# Substitutions in a nanobody against a clostridial cofactor biosynthesis protein

The surface this binder covers is built mostly from loops. Proline, leucine, valine and tryptophan side chains lie exposed there, along with acidic residues and stretches of backbone available for hydrogen bonding. It belongs to a dinitrogenase iron-molybdenum cofactor biosynthesis domain-containing protein from Clostridia.

The target sequence, possibly one domain of the protein: MGCIAVKVAIAKWENSISPLFDVSRELLVAEVERGQAITRRLVRFVEGDWFSRIEQVVNQGVETLICGGISDFYYRHLLARGIRVIPWVTGEVEEVLQAFGQNELSGKKFAMPGSGRWRRRCRGGW

The starting binder, a nanobody of 120 residues: QVQLQESGGGLVQPGGSLRLSCAASGSGVIILLMGWYRQAPGKQREQVATIDYNGKEYYADSVKGRFTISRDNAKNTVYLQMNSLKPEDTAVYYCNAFYRAPSGSSGLSWGQGTQVTVSS

Predicted structure:
């Protein structure tokens, strides 16, 4: 098997996962190869409607969005655009990114408070 | 499904203080996050502070050390204590609540906003 980089977006607030995707202002876009983040780029959302917000994520070319809370509205629209969404994540951005690369993001320390059964329902096989 | 009522805005001199309140009501919901956002004329709505169910607090850099968010879970009420106010803090302040409905779906509700004016 060749080494394949996966592109992931993380909705962030400073050094932390943003508690709510719907209103977060920043994405960290990273390429992850063999469990290591090899690139990082900061993207700031430009003001617009809900469609513009979806397009700004899609235009990053990411396979996966990692976020905290997310309304069902945004969740469904991102899924419809072929983006896998890993919601209900909390923690420091770099720890979360490392855990994603090691396939350890399902650990309890990354679970947003109060999200237990919702998080299992939304992960799609995690 | 969740209704929000802000209060506590007003006119205050630079250096002054205000305390905003936001009470949430809704049958059978679990409120996972409550937060404060603000919008000045001609500008984007920006995050000010958010507090989660366990009391973890998030602040914008521009308000750290001056503003404190707190939550009374028994009343489903969030507060924003605003100290050392500056003219740049002038905005309409909006409360929101991110919740899970009894159906299991998630949603976001916004309040109608309360004006804060820091002048003279």
């Amino acid at each position: 098997m060749g080494c394949i980089a996966v592109k992931v977006a993380i909705a962030k607030w400073e050094n932390s996962i943003s508690p709510l995707f719907d209103v977060s202002r920043e994405l960290l876009v990273a390429e992850v190869e063999r469990g290591q983040a090899i690139t990082r780029r900061l993207v700031r959302f430009v003001e617009g409607d809900w469609f513009s917000r979806i397009e700004q994520v899609v235009n990053q070319g990411v396979e996966t969005l990692i976020c905290g809370g997310i309304s069902d509205f945004y969740y469904r629209h991102l899924l419809a655009r072929g983006i896998r969404v890993i919601p209900w994540v909390t923690g420091e951005v770099e720890e979360v990114l490392q855990a994603f690369g090691q396939n350890e993001l399902s650990g309890k320390k990354f679970a947003m408070p109060g999200s237990g059964r919702w998080r299992r329902r939304c992960r799609g096989g995690w | 499904q969740v209704q929000l009522q802000e209060s506590g805005g007003g006119l205050v001199q630079p250096g002054g203080s205000l305390r905003l309140s936001c009470a949430a009501s809704g049958s059978g919901v679990i409120i996972l996050l409550m937060g404060w956002y603000r919008q000045a004329p001609g500008k984007q709505r920006e995050q000010v502070a958010t507090i989660d169910y366990n009391g973890k607090e998030y602040y914008a850099d521009s308000v750290k050390g001056r503003f404190t968010i707190s939550r009374d879970n028994a009343k489903n009420t969030v507060y924003l204590q605003m100290n050392s106010l500056k003219p740049e803090d002038t905005a309409v302040y909006y409360c929101n609540a991110f919740y899970r409905a009894p159906s299991g779906s998630s949603g976001l509700s916004w309040g109608q906003g309360t004006q804060v004016t820091v002048s003279s």

Numbering runs sequentially along each chain, with no antibody scheme. All structures here are predicted, and every verdict on binding is computed from them rather than measured. Each mutant is made from the best binder so far, the incumbent, and compared with it.

## L33->F + F98->I

Binder L33, in CDR1, rests against target P19, L20 and M112. Binder F98, in CDR3, spans target L20, G69, I70, S71 and W88. For binding to the target, the pair is predicted to be harmful, and the starting design stays.

F33 no longer reaches target L20, and I98 gives up target I70 and S71. Both positions remain hydrophobic, so shape is the likely problem, though either substitution could be responsible.

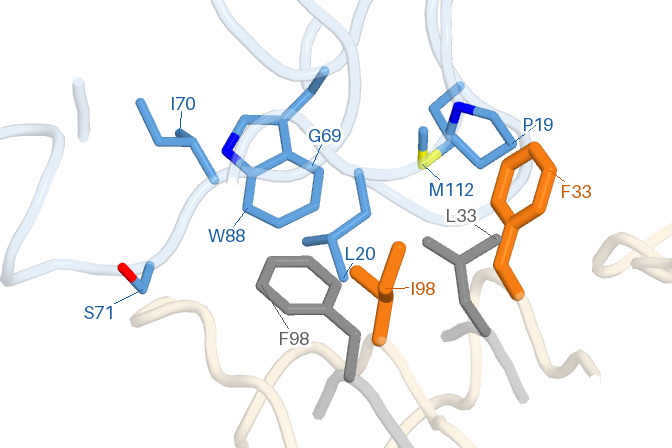
L33->F and F98->I are shown near target P19, L20 and W88, with old side chains gray, new ones orange and target residues blue. The close-ups each come from a single predicted structure, whose polar contacts are dashed; the discussion ignores those that don't recur across predictions.

## L33->K

Lysine replaces the leucine that lies on target P19, L20 and M112. With this substitution, affinity for the target is expected to fall steeply, and the mutant is set aside.

No reliable bound arrangement emerges. A reasonable inference is that this nonpolar patch cannot repay the cost of stripping water from a charged group.

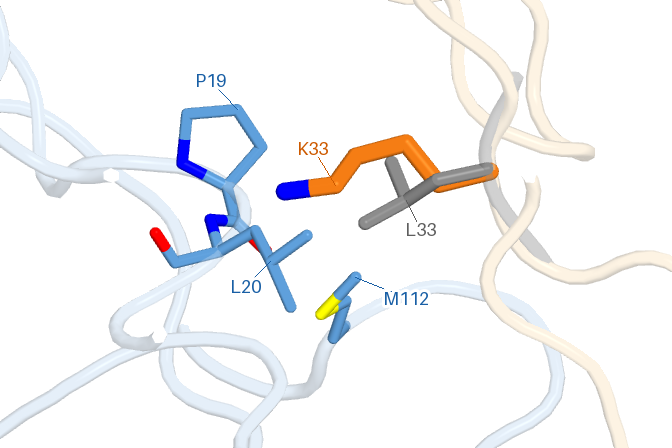
L33->K is laid onto the earlier design's pose beside target P19, L20 and M112.

## S106->N

Binder S106, in CDR3, hydrogen-bonds to the backbone of target I70 and D72, and to the D72 side chain. Following S106->N, the modelled complex shows improved binding, and this mutant becomes the incumbent.

N106 holds target D72 through hydrogen bonds involving backbone, including a pairing of the main chains. That pairing may seat CDR3 better, outweighing a lost salt bridge between binder K64 and target E14.

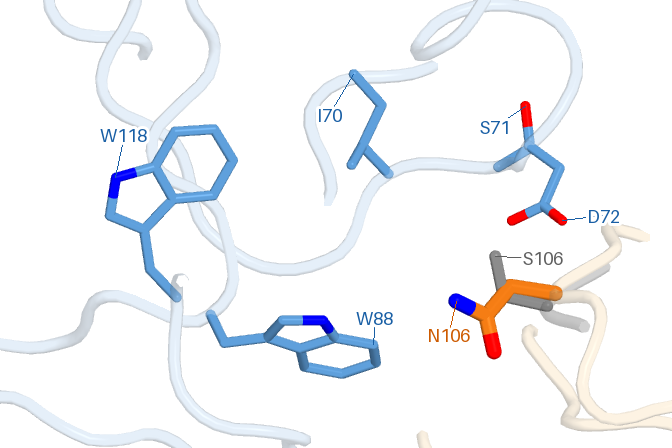
S106->N is shown with target I70, S71 and D72.

## N54->Y + N96->E + S105->V

Binder N54, in CDR2, leans on target P113. In CDR3, N96 grazes target L20 and V23, while S105 meets target D72. For binding to the target, the combination is predicted to be very harmful, and it is dropped.

Y54 and V105 keep the same partners, and E96 still grazes target L20, so the contacts explain little. Placing a carboxylate beside nonpolar residues is one possible cost.

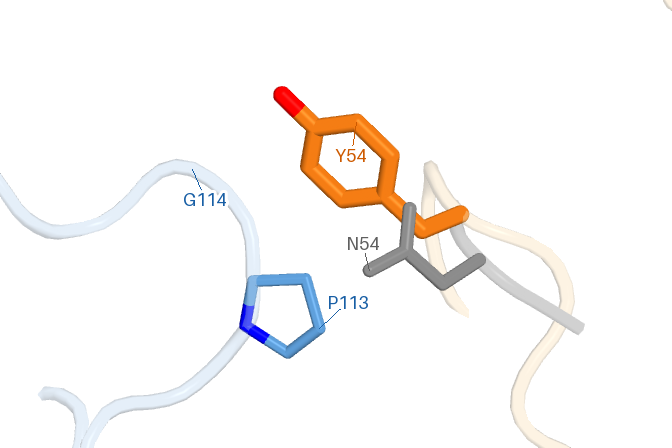
N54->Y is shown with target P113 and G114.

## N96->D + N106->Y

Binder N96 sits at the fringe of target L20 and V23, and binder N106 hydrogen-bonds to target D72. When both are replaced, affinity is expected to decrease sharply, so the incumbent stands.

The mutant cannot be placed on the target with confidence. The acid may be poorly solvated, or the tyrosine may crowd the backbone pairing, and the two effects cannot be separated here.

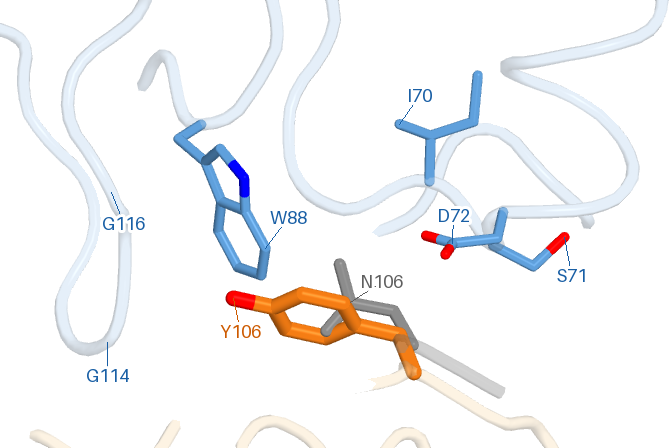
N106->Y is overlaid on the earlier design's pose near target I70, S71, D72 and W88.

## L32->W + L108->Y

Binder L32, in CDR1, contacts target W88, and binder L108, in CDR3, contacts target L20 and D22. Following the change to two aromatics, the modelled complex shows greatly impaired binding, and neither is kept.

W32 adds contact with target G114, but Y108 loses target L20. Binder F98 also leaves target S71, and binder N106 loses a hydrogen bond to target D72. The larger rings plausibly push CDR3 out of place.

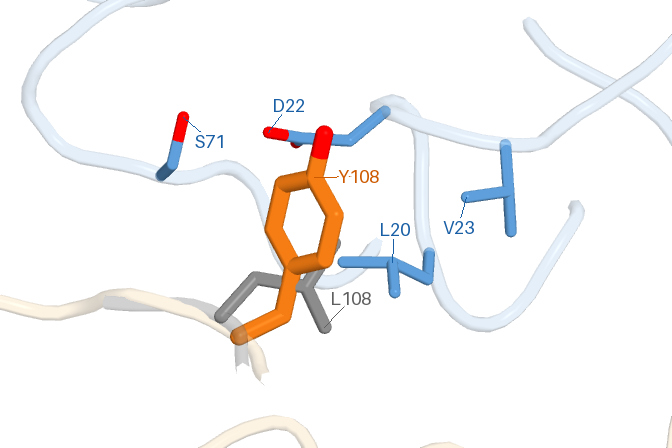
L108->Y is shown with target L20, D22, V23 and S71.

## Y58->I + R100->G

Binder Y58, in CDR2, lies against target W13 and P19, while R100, in CDR3, only brushes target W88. For binding to the target, these substitutions are computed to be strongly detrimental, and both are discarded.

I58 keeps target W13 but loses P19. Binder N106 gains other hydrogen bonds while giving up its main-chain pairing with target D72. The loss of a broad ring, or a CDR3 loosened by glycine, could account for the decline.

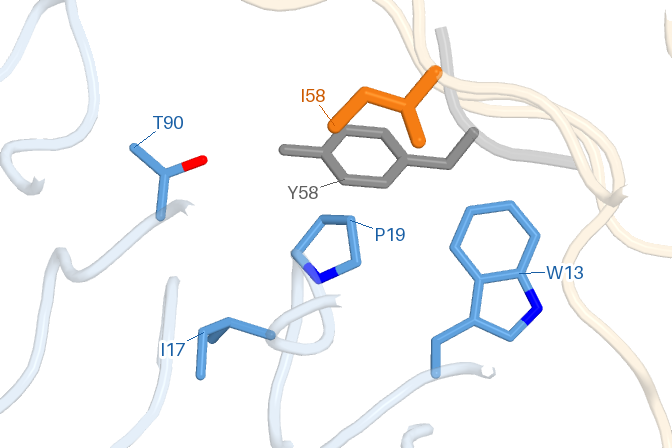
Y58->I is shown with target W13, I17, P19 and T90.

## I30->T

Binder I30, in CDR1, has no lasting contact with the target. With threonine in its place, predicted affinity stays about where it was, and the incumbent is retained.

T30 just reaches target W126. So peripheral a position probably has little to gain or lose from a smaller, more polar side chain.

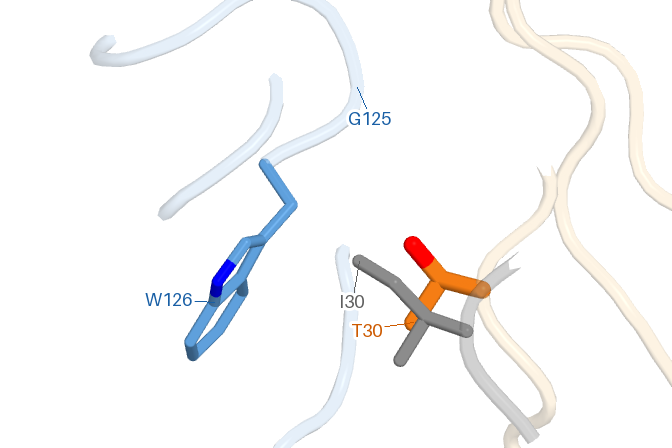
I30->T is shown with target G125 and W126.

## Y53->R + S105->D

Binder Y53, in CDR2, has no regular partner on the target, and binder S105 rests on target D72. Following both substitutions, the complex is predicted to bind better, making this the new incumbent.

R53 lies against the target's terminal W126 and hydrogen-bonds to its backbone, while binder I31 engages target G125 and W126. D105 forms a salt bridge with target R76. These gains apparently outweigh the like charges brought together, binder R53 near target R119 and binder D105 near target D72. Neither substitution can take sole credit.

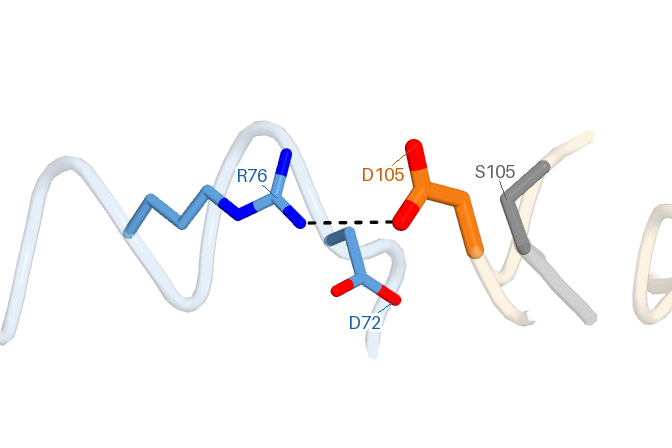
S105->D is shown with target D72 and R76.

## I30->T in a new setting

In this incumbent, binder I30 touches target W118 and R119. For binding to the target, threonine is again predicted to be inconsequential, and isoleucine stays.

T30 has no persistent partner, and binder I31 lets go of target G125 and W126. These particular contacts with the target's tail therefore seem to be worth little.

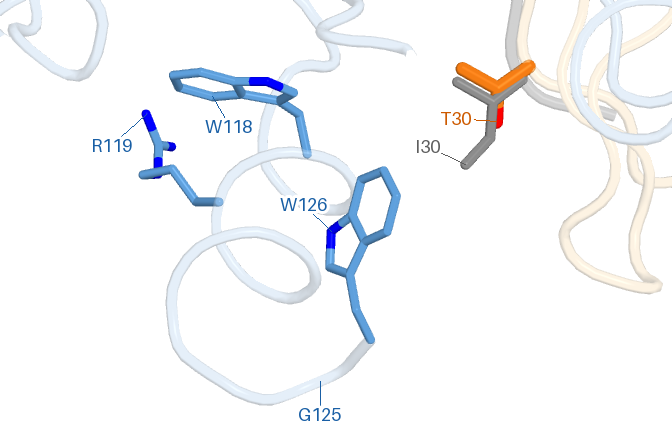
I30->T is shown with target W118, R119, G125 and W126.

## N106->I

Isoleucine replaces the CDR3 asparagine that hydrogen-bonds to target D72. After this substitution, affinity is expected to drop a long way, and asparagine is retained.

I106 preserves the backbone hydrogen bonds and adds packing against target S71 and D72, so local contacts do not explain the loss. Elsewhere, binder R100 loses a hydrogen bond to the backbone of target G114. A nonpolar, beta-branched residue may strain the loop or cover polar groups that need water.

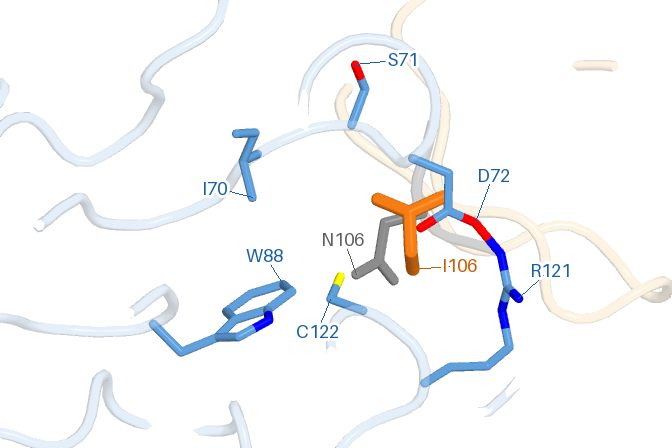
N106->I is shown with target I70, S71, D72 and W88.

## L33->E + R53->S + Y59->K

Binder L33 covers target P19 and L20, binder R53 holds target W126, and Y59, in CDR2, skims target W13. Following the three substitutions, the complex shows severely impaired binding in the prediction, and none is carried forward.

There is no dependable bound structure to inspect. Charge at position 33 is a natural suspect, given the lysine result, although the other two changes may contribute.

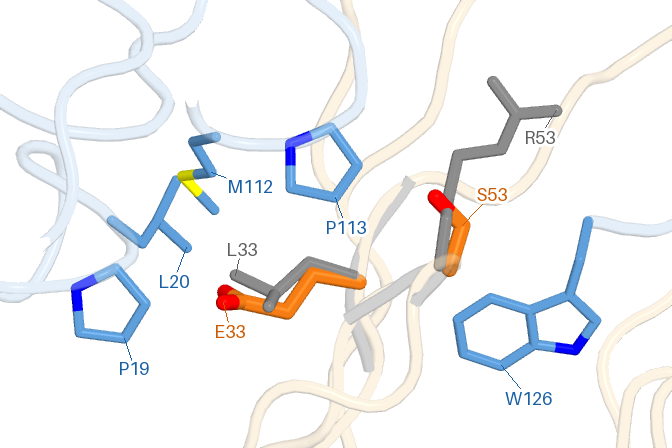
L33->E and R53->S are superimposed on the earlier design's pose with target P19, L20, M112, P113 and W126.

## D52->F + N106->L

Binder D52, in CDR2, touches target P113, and binder N106 pairs with target D72. For binding to the target, the two hydrophobic replacements are predicted to be harmful, leaving the incumbent in place.

F52 moves onto target P19 and M112, while binder L33 loses target L20. L106 keeps the backbone hydrogen bonds and presses against target S71, D72 and W88. The new ring may displace binder L33, or leucine may suit its polar surroundings poorly, as isoleucine seems to.

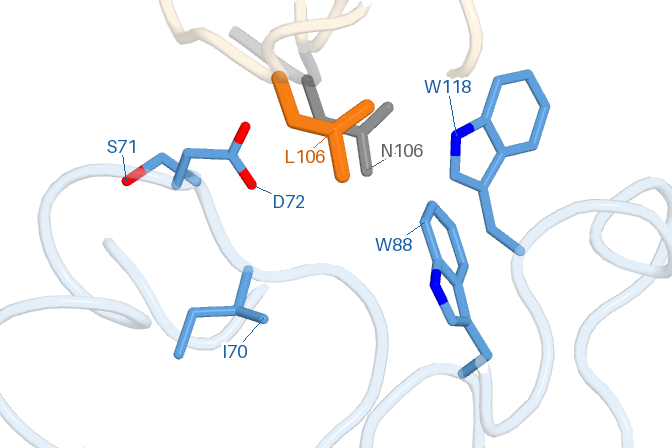
N106->L is shown with target I70, S71, D72 and W88.

## I30->T + D105->S + G107->D

Binder I30 contacts target W118 and R119. In CDR3, D105 makes a salt bridge with target R76 while lying against target D72, and G107 grazes target S71. With all three replaced, affinity is expected to increase, and the mutant becomes the incumbent.

T30 only brushes target W126, the restored S105 brushes target D72, and D107 has no stable partner, so the contacts offer no clear explanation. Since I30->T alone is neutral, the gain probably involves the CDR3 changes, perhaps through less repulsion from target D72 or a stiffer loop without glycine.

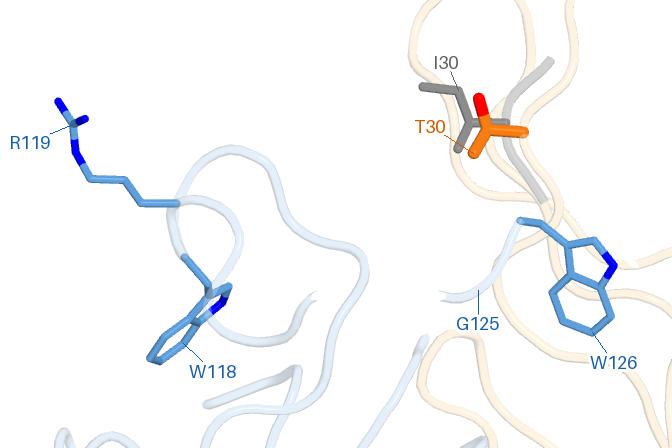
I30->T is shown beside target W118, R119, G125 and W126.

## Y59->F

Binder Y59 makes only glancing contact with target W13 and E14. Following removal of its hydroxyl, the modelled complex shows essentially unchanged binding, and tyrosine stays.

F59 still skims target W13, while binder D61 loses a backbone hydrogen bond with target E14. Neither that bond nor the hydroxyl appears to contribute much.

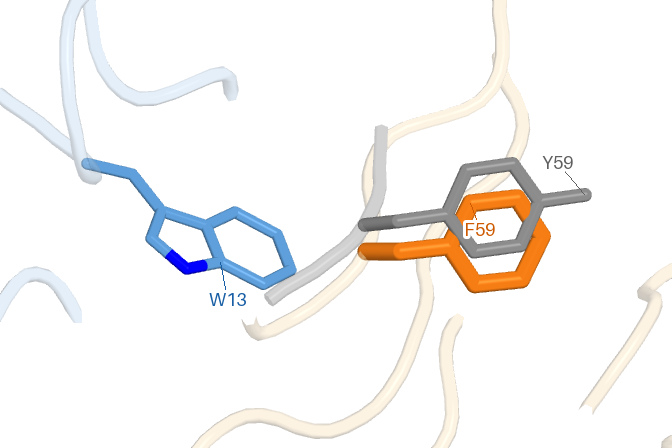
Y59->F is shown with target W13.

## R53->M

Binder R53 lies against target W126. For binding to the target, methionine here is predicted to make little difference, so arginine is kept.

The binder shifts its pose, and M53 meets target P113. Binder I31, M34 and R71 all part from target W126. The new packing may compensate, or the hold on the tail may be weak to begin with.

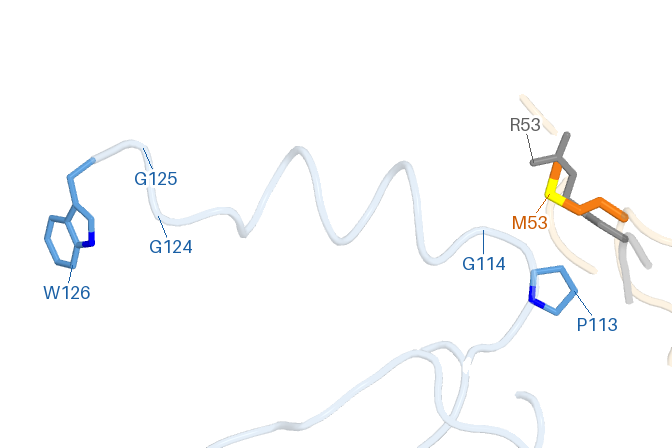
R53->M is shown with target P113, G114 and W126.

## L32->N + N96->V + F98->L

Binder L32 rests on target W88, and binder N96 borders target L20 and V23. Binder F98 covers target L20, G69, I70, S71 and W88. With these three substitutions, affinity is expected to hold roughly steady, and the incumbent remains.

N32 touches target W88 only lightly, and L98 loses target S71 but keeps its other partners. V96 and binder Y37 now both press on target L20. Better coverage of that leucine may offset the losses.

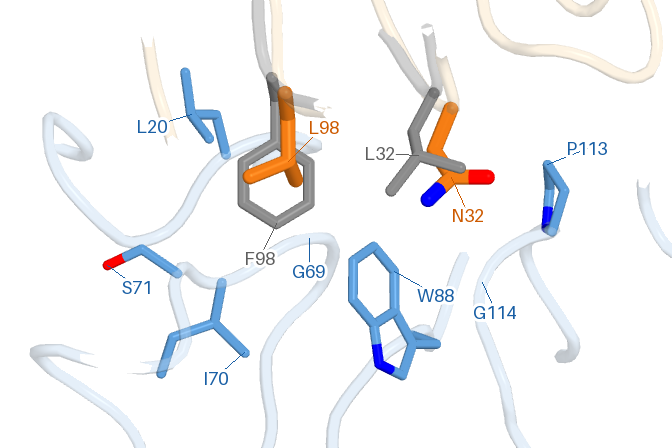
F98->L and L32->N are shown with target L20, G69, I70, S71 and W88.

## The resulting design

The best design overall carries I30->T + Y53->R + S106->N + G107->D, with position 105 back at serine. It is predicted to bind far better than the start, and its interface is modelled with confidence.

Its sequence: QVQLQESGGGLVQPGGSLRLSCAASGSGVTILLMGWYRQAPGKQREQVATIDRNGKEYYADSVKGRFTISRDNAKNTVYLQMNSLKPEDTAVYYCNAFYRAPSGSNDLSWGQGTQVTVSS

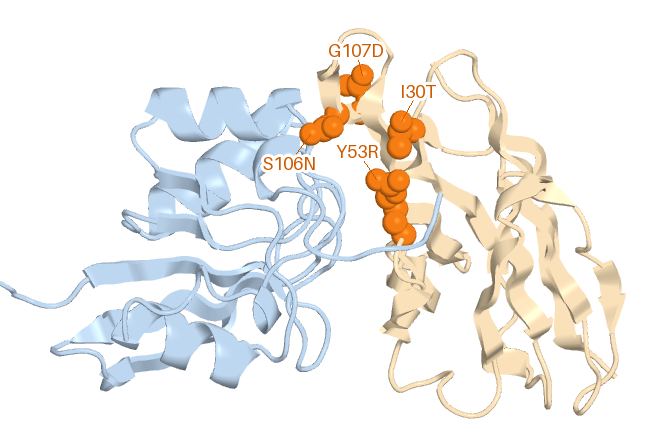
The whole final complex is shown with the target pale blue, the binder pale orange and side chains that differ from the start as orange spheres.

## What this target wants from a binder

The predictions favor a closely fitted nonpolar center. Binder L33, F98 and L108 gather around target L20, binder Y58 spans target W13 and P19, and framework Y37 and W110 cover target V23. Leucine is the favored residue at binder position 33, and the ring at 58 seems worth keeping. Position 98 can accept leucine, at least alongside L32->N and N96->V.

At the polar edge, the predictions favor asparagine at binder position 106, paired through the backbone with target D72. This is the only gain traced to a single substitution, since binder R53 and D107 arrive with other changes. Binder positions 30 and 59 tolerate the replacements tried, as does 53 with methionine, and several contacts with target W126 appear dispensable.

The clearest things to avoid are charge at binder position 33 and hydrophobic replacements at 106. Acids at 96 and larger aromatics at 32 and 108 are also suspect, though only from combined substitutions. On this surface, added contact alone is a poor guide to predicted affinity.